# Side-Chain Changes in a Nanobody Facing a Helical Patch of an HPr Domain Protein

The binder covers a mostly helical patch of its target, the HPr domain-containing protein from Paenibacillaceae. Small apolar and branched side chains share this patch with two aspartates, and a phenylalanine from a loop adds an aromatic surface. The binder is a nanobody (VHH), a single antibody domain that reaches its target mainly through three loops, CDR1 to CDR3. Structures and effects alike are computed by a structure prediction model, and no experiment has confirmed them.

Target sequence: MSGIGTKEIIDINRTASGFESSIVLHAGGRCIDVKSILGLTVTLVRDECYTLEIHGPDEVDAAVALLDAFAAAGLRVRMK

Starting nanobody sequence: EVQLVESGGGLVQAGGSLRLSCVASGINANLNYAAWYRQPPGNERDWVATIGLVSILYADSVKGRFTVSRDNAKNTLYLQMNSLEPEDTATYYCWDFRRKIWGQGTLVTVSS

Here is the predicted structure of the unmutated complex.
């Protein structure tokens, strides 16, 4: 099982930080704030499909940006 | 620095079609992360569709009728609107959601 690299984690985090909306990744039973770099570094592996939950004034734009960012990192995510 | 200009609005009969354009200009202009919003007369601005590099999302009210596309060579975003209904009447805005830039809008009026 392989994790993702620091560059990919930083890119995901920077993308999320550009939006006002709350951006949460569901990884099994854990909820991870995508705007928290520490939370991202301990969770992500390429073999799992995660669920994104986004709420806020720019939630739809954030969803598109985050789906793209996770896909670029080789991660599978779905919108909640 | 970057400017967005919409065009293609006008008056159309219900059931008709229109194609809106949004041209981005300026240094390093692109429409990699863009959206269409609309503001019906006397109402709040509503989301229509959002496009990224690989992802596209549509509002439920326009899904199946509207299609977003992008021509990178022309720095142009399109909104193809089919099966138009009177409730689609609005000023349509192009939005760059990474740069936080709005266009000035183009009016679409759908008559019965």

Numbering is sequential along each chain and follows no antibody scheme. In the starting model, the binder's Phe97 (CDR3) packs against the target's Phe19, Asp61 and Val64. Thr50 (CDR2) hydrogen-bonds to the target's Asp61, as do Tyr37 (framework) and Trp95 (CDR3). Leu53, Val54 and Ser55 (CDR2) bond through their backbones to the target's Asp68. Each variant below is compared with the baseline, the best design up to that point.

## CDR2 and CDR3 across the helical face

Model output for I51W/F97K, one change in CDR2 and one in CDR3: severely impaired binding to the target. The baseline stays. Ile51 makes only slight contact with the target's Val64, whereas Phe97 lies against Phe19, Asp61 and Val64. The model finds no reliable placement for the variant, so its new contacts cannot be read. A plausible reason is that lysine's charge suits the apolar part of this site poorly, but the pair does not separate the two changes.

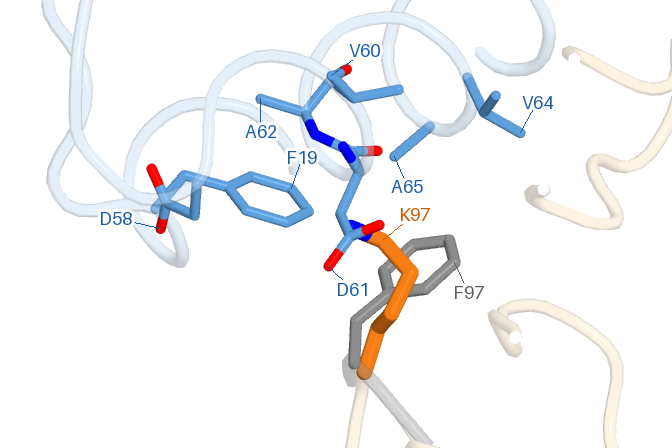
Close-up of F97K, with the old side chain gray, the new one orange and target residues including Phe19, Asp61 and Val64 blue, laid onto the earlier design's pose. Only one of the repeated predictions is pictured each time, with dashes for its possible hydrogen bonds; the text counts only contacts that most of the models share.

It is G52N/L57I, both in CDR2, whose predicted consequences for binding are reported here: binding worsens. The baseline is kept. Gly52 only grazes the target's Val64 and Asp68, while Leu57 packs on Val60 and Val64. Again the model offers no trustworthy pose, so the contacts do not explain the loss, and neither change can be singled out.

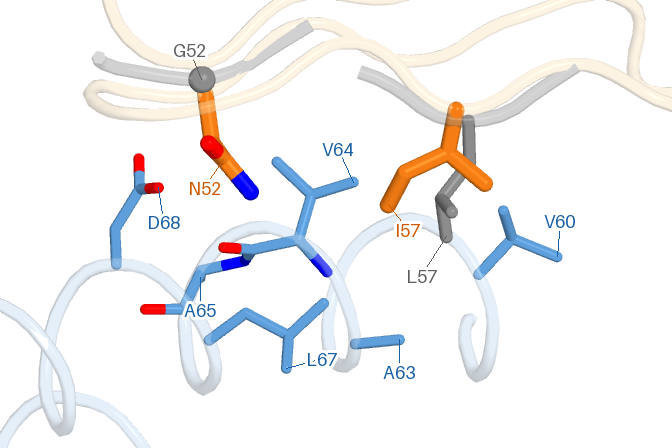
Close-up of L57I and G52N near the target's Val60, Val64 and Asp68, laid onto the earlier design's pose.

For binding to the target, R98K in CDR3 is predicted to be roughly neutral, and the baseline does not move. Arg98 makes only light contact with the target's Thr15 and Phe19, and Lys98 makes no lasting contact at all. Tyr37 also loses its hydrogen bond to the target's Asp61. The change keeps the positive charge and gives up little contact, which probably accounts for the small effect.

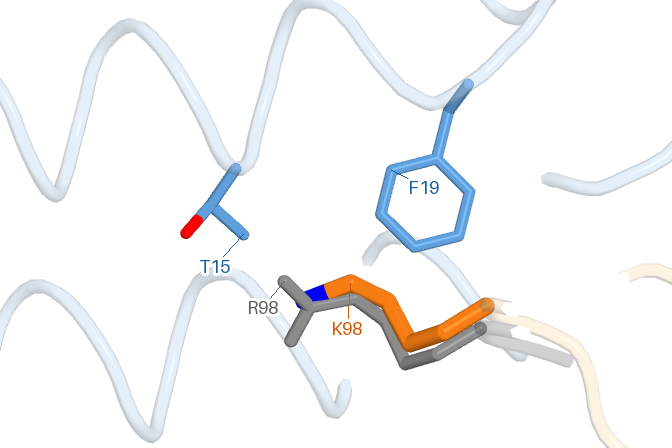
Close-up of R98K beside the target's Thr15 and Phe19.

Model output for T50E/S55M, two changes in CDR2: severely impaired binding to the target. The baseline remains in place. Thr50 hydrogen-bonds to the target's Asp61 and packs on Asp61 and Val64. Ser55 bonds to Asp68 through both backbone and side chain, and packs on Val64 and Leu67. No dependable pose emerges for the variant. Glutamate would bring a negative charge towards the negative Asp61, a likely source of repulsion, though S55M may share the blame.

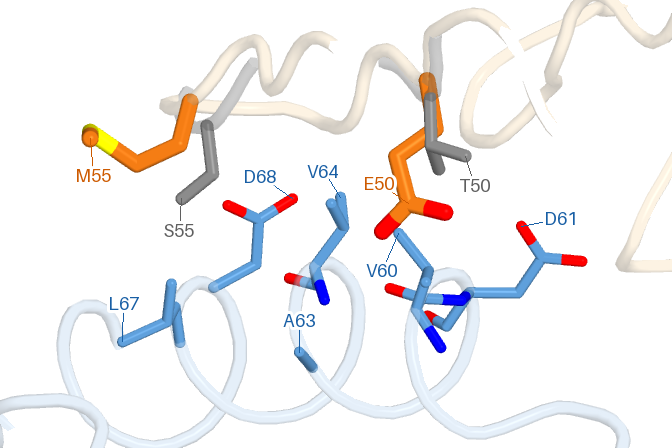
Close-up of S55M and T50E near the target's Asp61, Val64 and Asp68, laid onto the earlier design's pose.

It is L53Y/L57F, again within CDR2, whose predicted consequences for binding are reported here: binding worsens greatly. The baseline holds. Leu53 touches the target through a backbone hydrogen bond to Asp68, and Leu57 packs on Val60 and Val64. The variant's placement is too uncertain to interpret. Two bulkier aromatic side chains may be hard to fit into this part of CDR2, but the effect of each remains unknown.

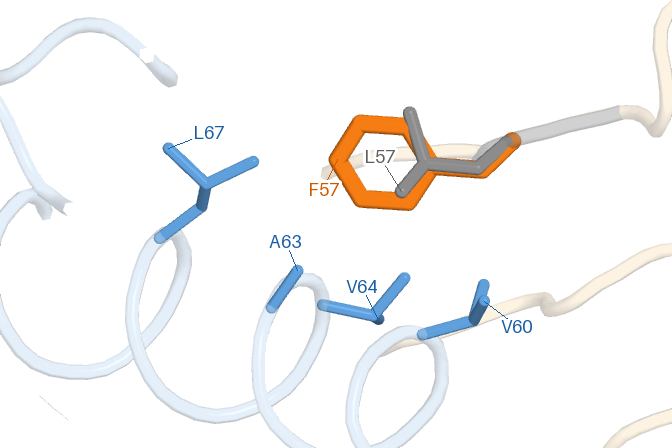
Close-up of L57F near the target's Val60, Val64 and Leu67, laid onto the earlier design's pose.

## CDR1 and CDR2 around Asp68

For binding to the target, Y33W/L53K, in CDR1 and CDR2, is predicted to be beneficial, and this variant becomes the baseline. Tyr33 packs on the target's Asp68. Trp33 instead hydrogen-bonds to Asp68 and spreads over Thr15, Phe19 and Ala65. Lys53 keeps the backbone bond to Asp68 and also packs on it. Elsewhere, Tyr37 and Thr50 lose their hydrogen bonds to the target's Asp61, while Thr50 gains packing on Val60 and Val54 gains packing on Leu67 and Ala71. Tryptophan's larger aromatic surface may help, but the gain belongs to the pair.

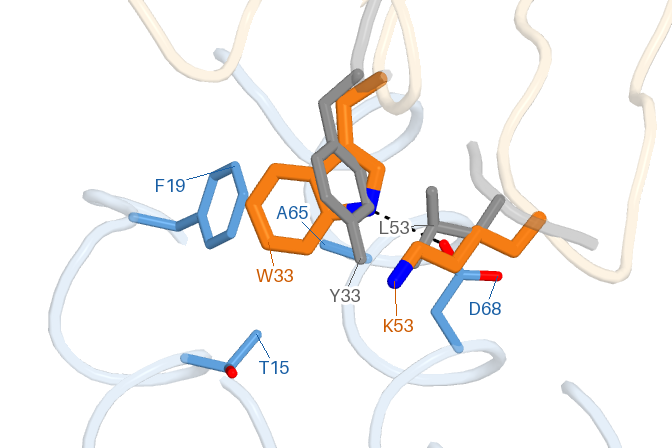
Close-up of Y33W and L53K near the target's Thr15, Phe19, Ala65 and Asp68.

Model output for V54I in CDR2: nearly unaltered binding to the target. The baseline is retained. Val54 packs on the target's Leu67, Asp68 and Ala71 and bonds to Asp68 through its backbone. Ile54 keeps only the backbone bond. Meanwhile Thr50 regains its hydrogen bond to the target's Asp61, and Leu57 adds packing on Val60. These gains may offset the lost packing.

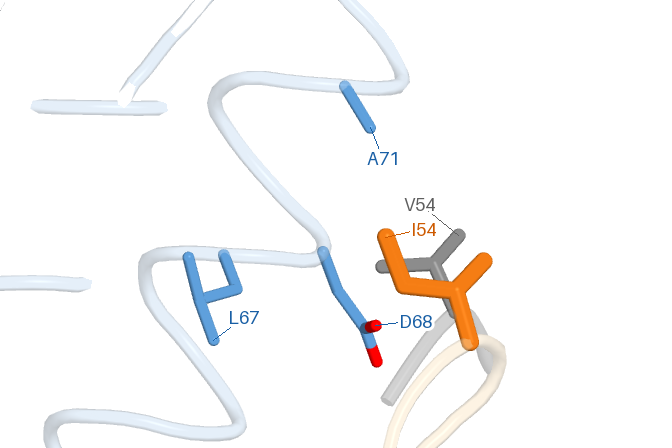
Close-up of V54I near the target's Leu67, Asp68 and Ala71.

## CDR2 and CDR3 around Asp61 and Val64

It is T50Y/F97Y, in CDR2 and CDR3, whose predicted consequences for binding are reported here: binding worsens greatly. The baseline stands. Thr50 packs on the target's Val60 and Val64, and Phe97 on Phe19, Asp61 and Val64. The model cannot place the variant with confidence. Tyrosine at position 97 would add a polar hydroxyl to a largely apolar contact, a possible cost, but the larger side chain at position 50 changes at the same time.

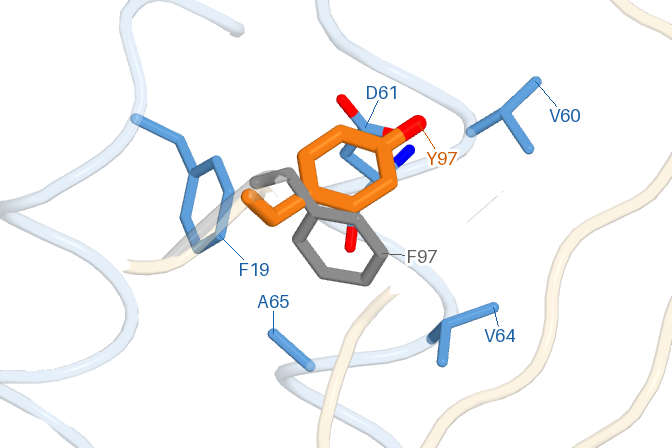
Close-up of F97Y near the target's Phe19, Asp61 and Val64, laid onto the earlier design's pose.

For binding to the target, F97W in CDR3 is predicted to be strongly detrimental, so the baseline is unchanged. Trp97 still packs on the target's Phe19 and Asp61 but exchanges Val64 for Ala65. Trp33 loses its packing on Thr15, Phe19 and Ala65, even as Ser55 gains contacts with Leu67 and Asp68. The extra bulk probably disturbs the neighbouring fit: an aromatic ring alone is not enough here.

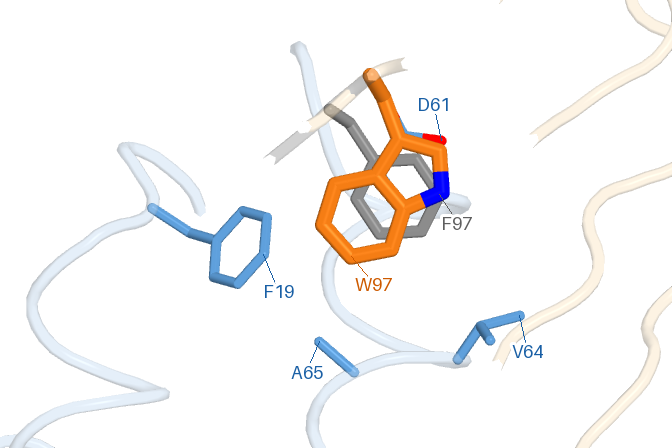
Close-up of F97W near the target's Phe19, Asp61, Val64 and Ala65.

Model output for K53Q/L57V, two changes in CDR2: impaired binding to the target. The baseline is not replaced. Gln53 reproduces the listed contacts of Lys53 with the target's Asp68. Val57 packs on Val60, whereas Leu57 packs on Val64. Tyr37 and Thr50 gain hydrogen bonds to Asp61, yet these do not rescue the prediction. The shorter valine may cover the patch less well, although the loss of lysine's charge could also matter.

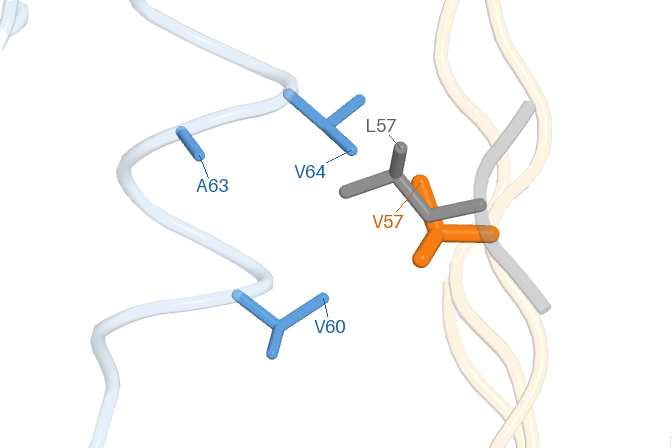
Close-up of L57V near the target's Val60, Ala63 and Val64.

It is W95K/K100R, both in CDR3, whose predicted consequences for binding are reported here: binding worsens. The baseline persists. Trp95 hydrogen-bonds to the target's Asp61, and Lys95 forms a salt bridge with it. Arg100 gains a side-chain hydrogen bond to the backbone of Gly18, which Lys100 only brushes. Trp33, however, loses its packing on Thr15, Phe19 and Ala65. The new polar contacts apparently do not repay the loss of a large aromatic side chain at position 95, though the two changes are not separated.

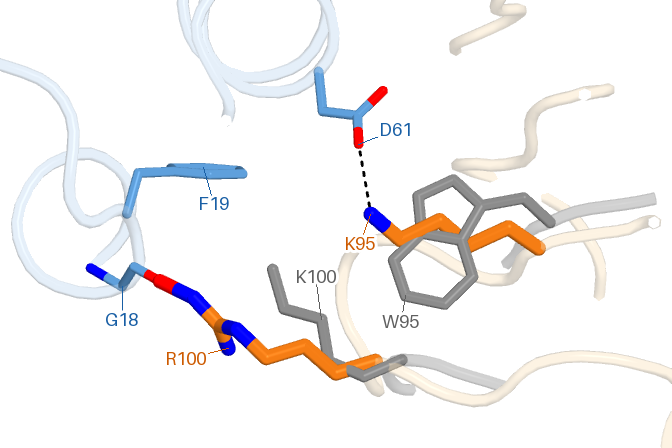
Close-up of K100R and W95K near the target's Gly18, Phe19 and Asp61.

For binding to the target, T50H in CDR2 is predicted to be beneficial, and it is carried forward as the new baseline. Thr50 packs on the target's Val60 and Val64. His50 keeps both contacts, adds packing on Asp61 and hydrogen-bonds to it, while Tyr37 regains its own bond to Asp61. Histidine's ring is both aromatic and polar, which probably suits a spot where valines adjoin an aspartate. As a single change, this gain can be credited to position 50.

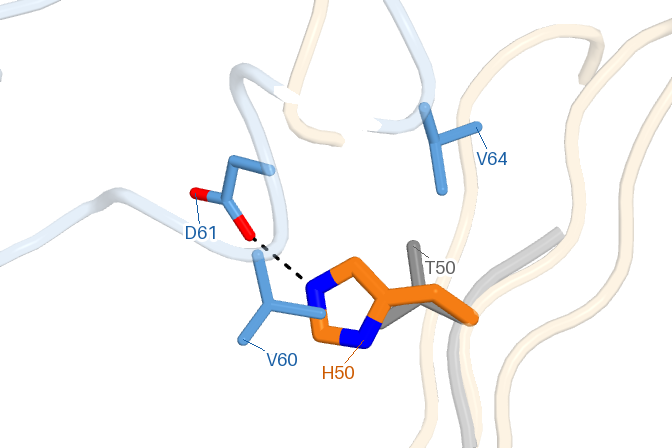
Close-up of T50H near the target's Val60, Asp61 and Val64.

Model output for L57I/F97R, in CDR2 and CDR3: severely impaired binding to the target. The baseline stays put. Ile57 packs on the target's Val60 as well as Val64. Arg97 forms a salt bridge with Asp61 but gives up the contacts of Phe97 with Phe19 and Val64. Tyr37 also loses its bond to Asp61. One salt bridge seems a poor exchange for apolar packing, although L57I may contribute to the loss.

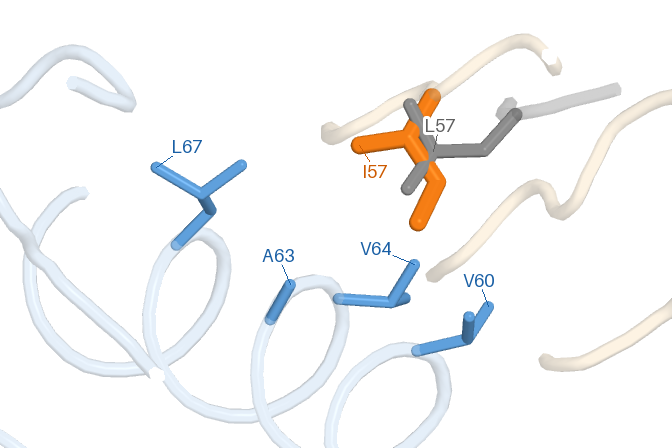
Close-up of L57I near the target's Val60, Val64 and Leu67.

## CDR1, CDR2 and CDR3 from Leu67 to Phe19

It is S55T/R98I, in CDR2 and CDR3, whose predicted consequences for binding are reported here: binding improves. This variant becomes the baseline. Ser55 only skims the target's Val64 and Leu67. Thr55 packs on both and bonds to Asp68 through backbone and side chain. Arg98 has no lasting contact, whereas Ile98 packs on Phe19. Trp33 loses its packing on Thr15, Phe19 and Ala65, so those contacts are not essential to a good prediction. Threonine's added methyl group, beside a retained hydroxyl, may help, but the gain is shared with R98I.

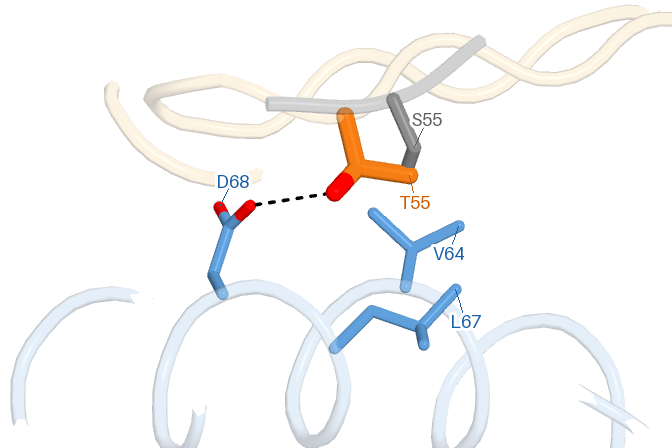
Close-up of S55T near the target's Val64, Leu67 and Asp68.

For binding to the target, I51L/T55N, both in CDR2, is predicted to be about neutral, and the baseline carries on. Leu51 loses the faint contact of Ile51 with the target's Val64. Asn55 keeps the backbone and side-chain bonds to Asp68 and the packing on Leu67, but not that on Val64. Retained polar contacts probably explain why little changes.

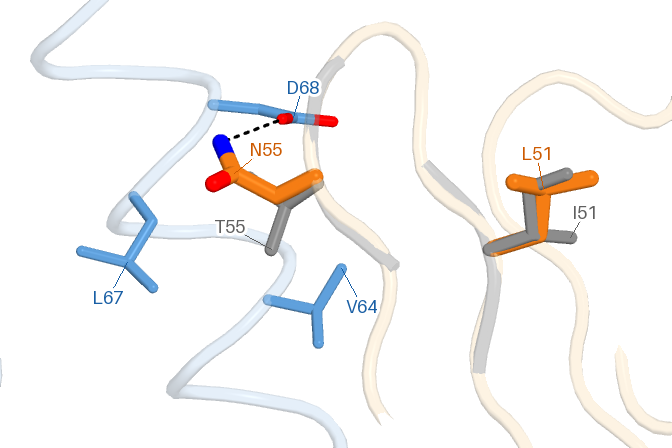
Close-up of T55N and I51L near the target's Val64, Leu67 and Asp68.

Model output for W33R/I98Y, in CDR1 and CDR3: severely impaired binding to the target. The baseline is preserved. Trp33 hydrogen-bonds to the target's Asp68, and Ile98 packs on Phe19. In the variant the whole pose shifts. Arg33 forms salt bridges with Asp11 and Asp68, and Tyr98 hydrogen-bonds to Asp11. In return, His50 loses its bond to Asp61 and its packing on Val60. The added charge probably draws the binder towards Asp11, away from its better-fitting position.

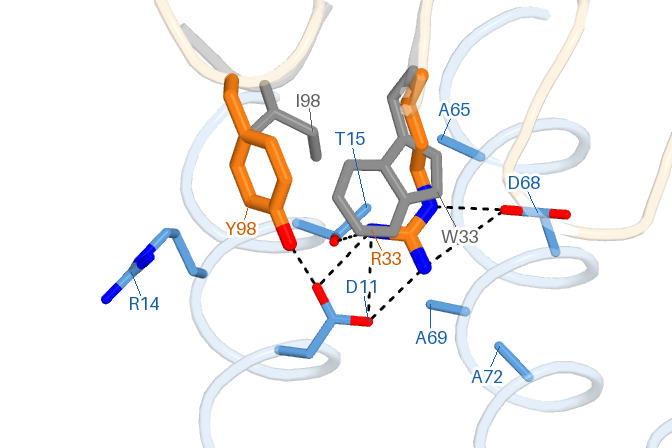
Close-up of W33R and I98Y near the target's Asp11, Thr15 and Asp68, with the old binder laid onto the new pose.

It is F97K in CDR3, here on its own, whose predicted consequences for binding are reported: binding worsens greatly. The baseline is not displaced. Phe97 packs on the target's Asp61, Val64 and Ala65, and the model finds no reliable pose once lysine replaces it. With no second change to share the effect, the loss belongs to position 97. Lysine's charge is probably a poor match for the apolar contacts there, even with Asp61 close by.

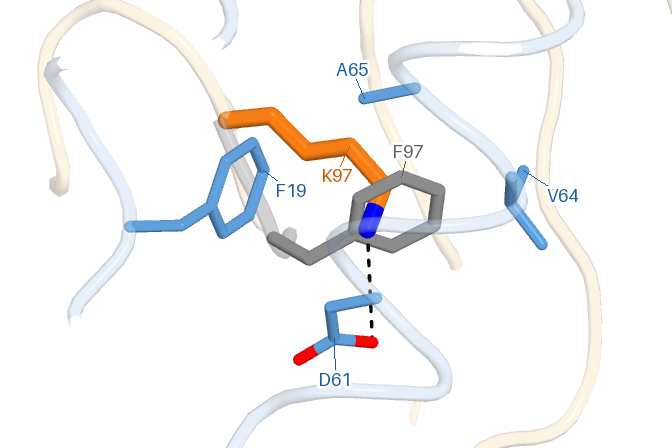
Close-up of F97K near the target's Phe19, Asp61, Val64 and Ala65.

## The complete interface

The best design combines Y33W, T50H, L53K, S55T and R98I. It is predicted to bind far better than the starting nanobody, and its modelled interface is confident.

Final nanobody sequence: EVQLVESGGGLVQAGGSLRLSCVASGINANLNWAAWYRQPPGNERDWVAHIGKVTILYADSVKGRFTVSRDNAKNTLYLQMNSLEPEDTATYYCWDFIRKIWGQGTLVTVSS

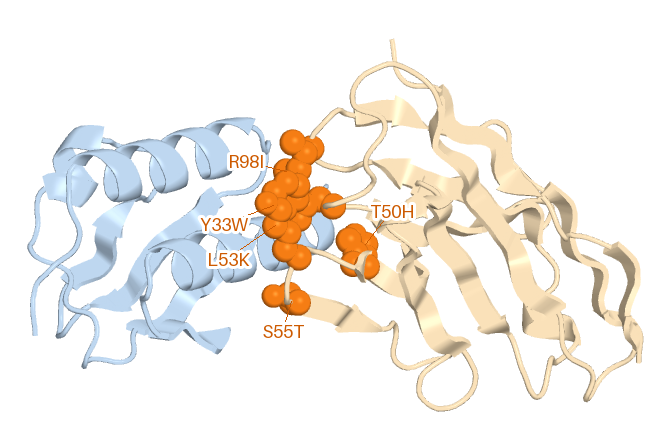
The whole final complex, with the target pale blue, the binder pale orange and the side chains that differ from the start shown as orange spheres.

## What this target wants from a binder

The predictions favor an apolar CDR3 anchor at position 97, set against the target's Val64 and its neighbours. Phenylalanine is the best choice tried. Lysine alone and tryptophan alone are both strongly unfavorable, and tyrosine and arginine fare badly in pairs. A charge that can reach Asp61 does not make up for the lost fit.

At position 50, the predictions favor a side chain that packs on Val60 and Val64 while hydrogen-bonding to Asp61. Histidine does both. Glutamate and tyrosine appear only in poor pairs, so their own effects are uncertain.

Around Asp68, position 55 suits a small polar side chain: threonine appears in a favorable pair, and asparagine in a neutral one. Tryptophan at 33 and lysine at 53 improve the prediction together, but their shares are unknown. Position 54 tolerates valine or isoleucine.

Leucine at 57 and tryptophan at 95 are best left alone, since every pair that changes them does worse, though neither is tested singly. At position 98, swapping arginine for lysine matters little, while isoleucine belongs to a favorable pair. The broader caution is to avoid trading well-fitted packing for new charged contacts, which can leave the prediction worse or move the binder to another pose.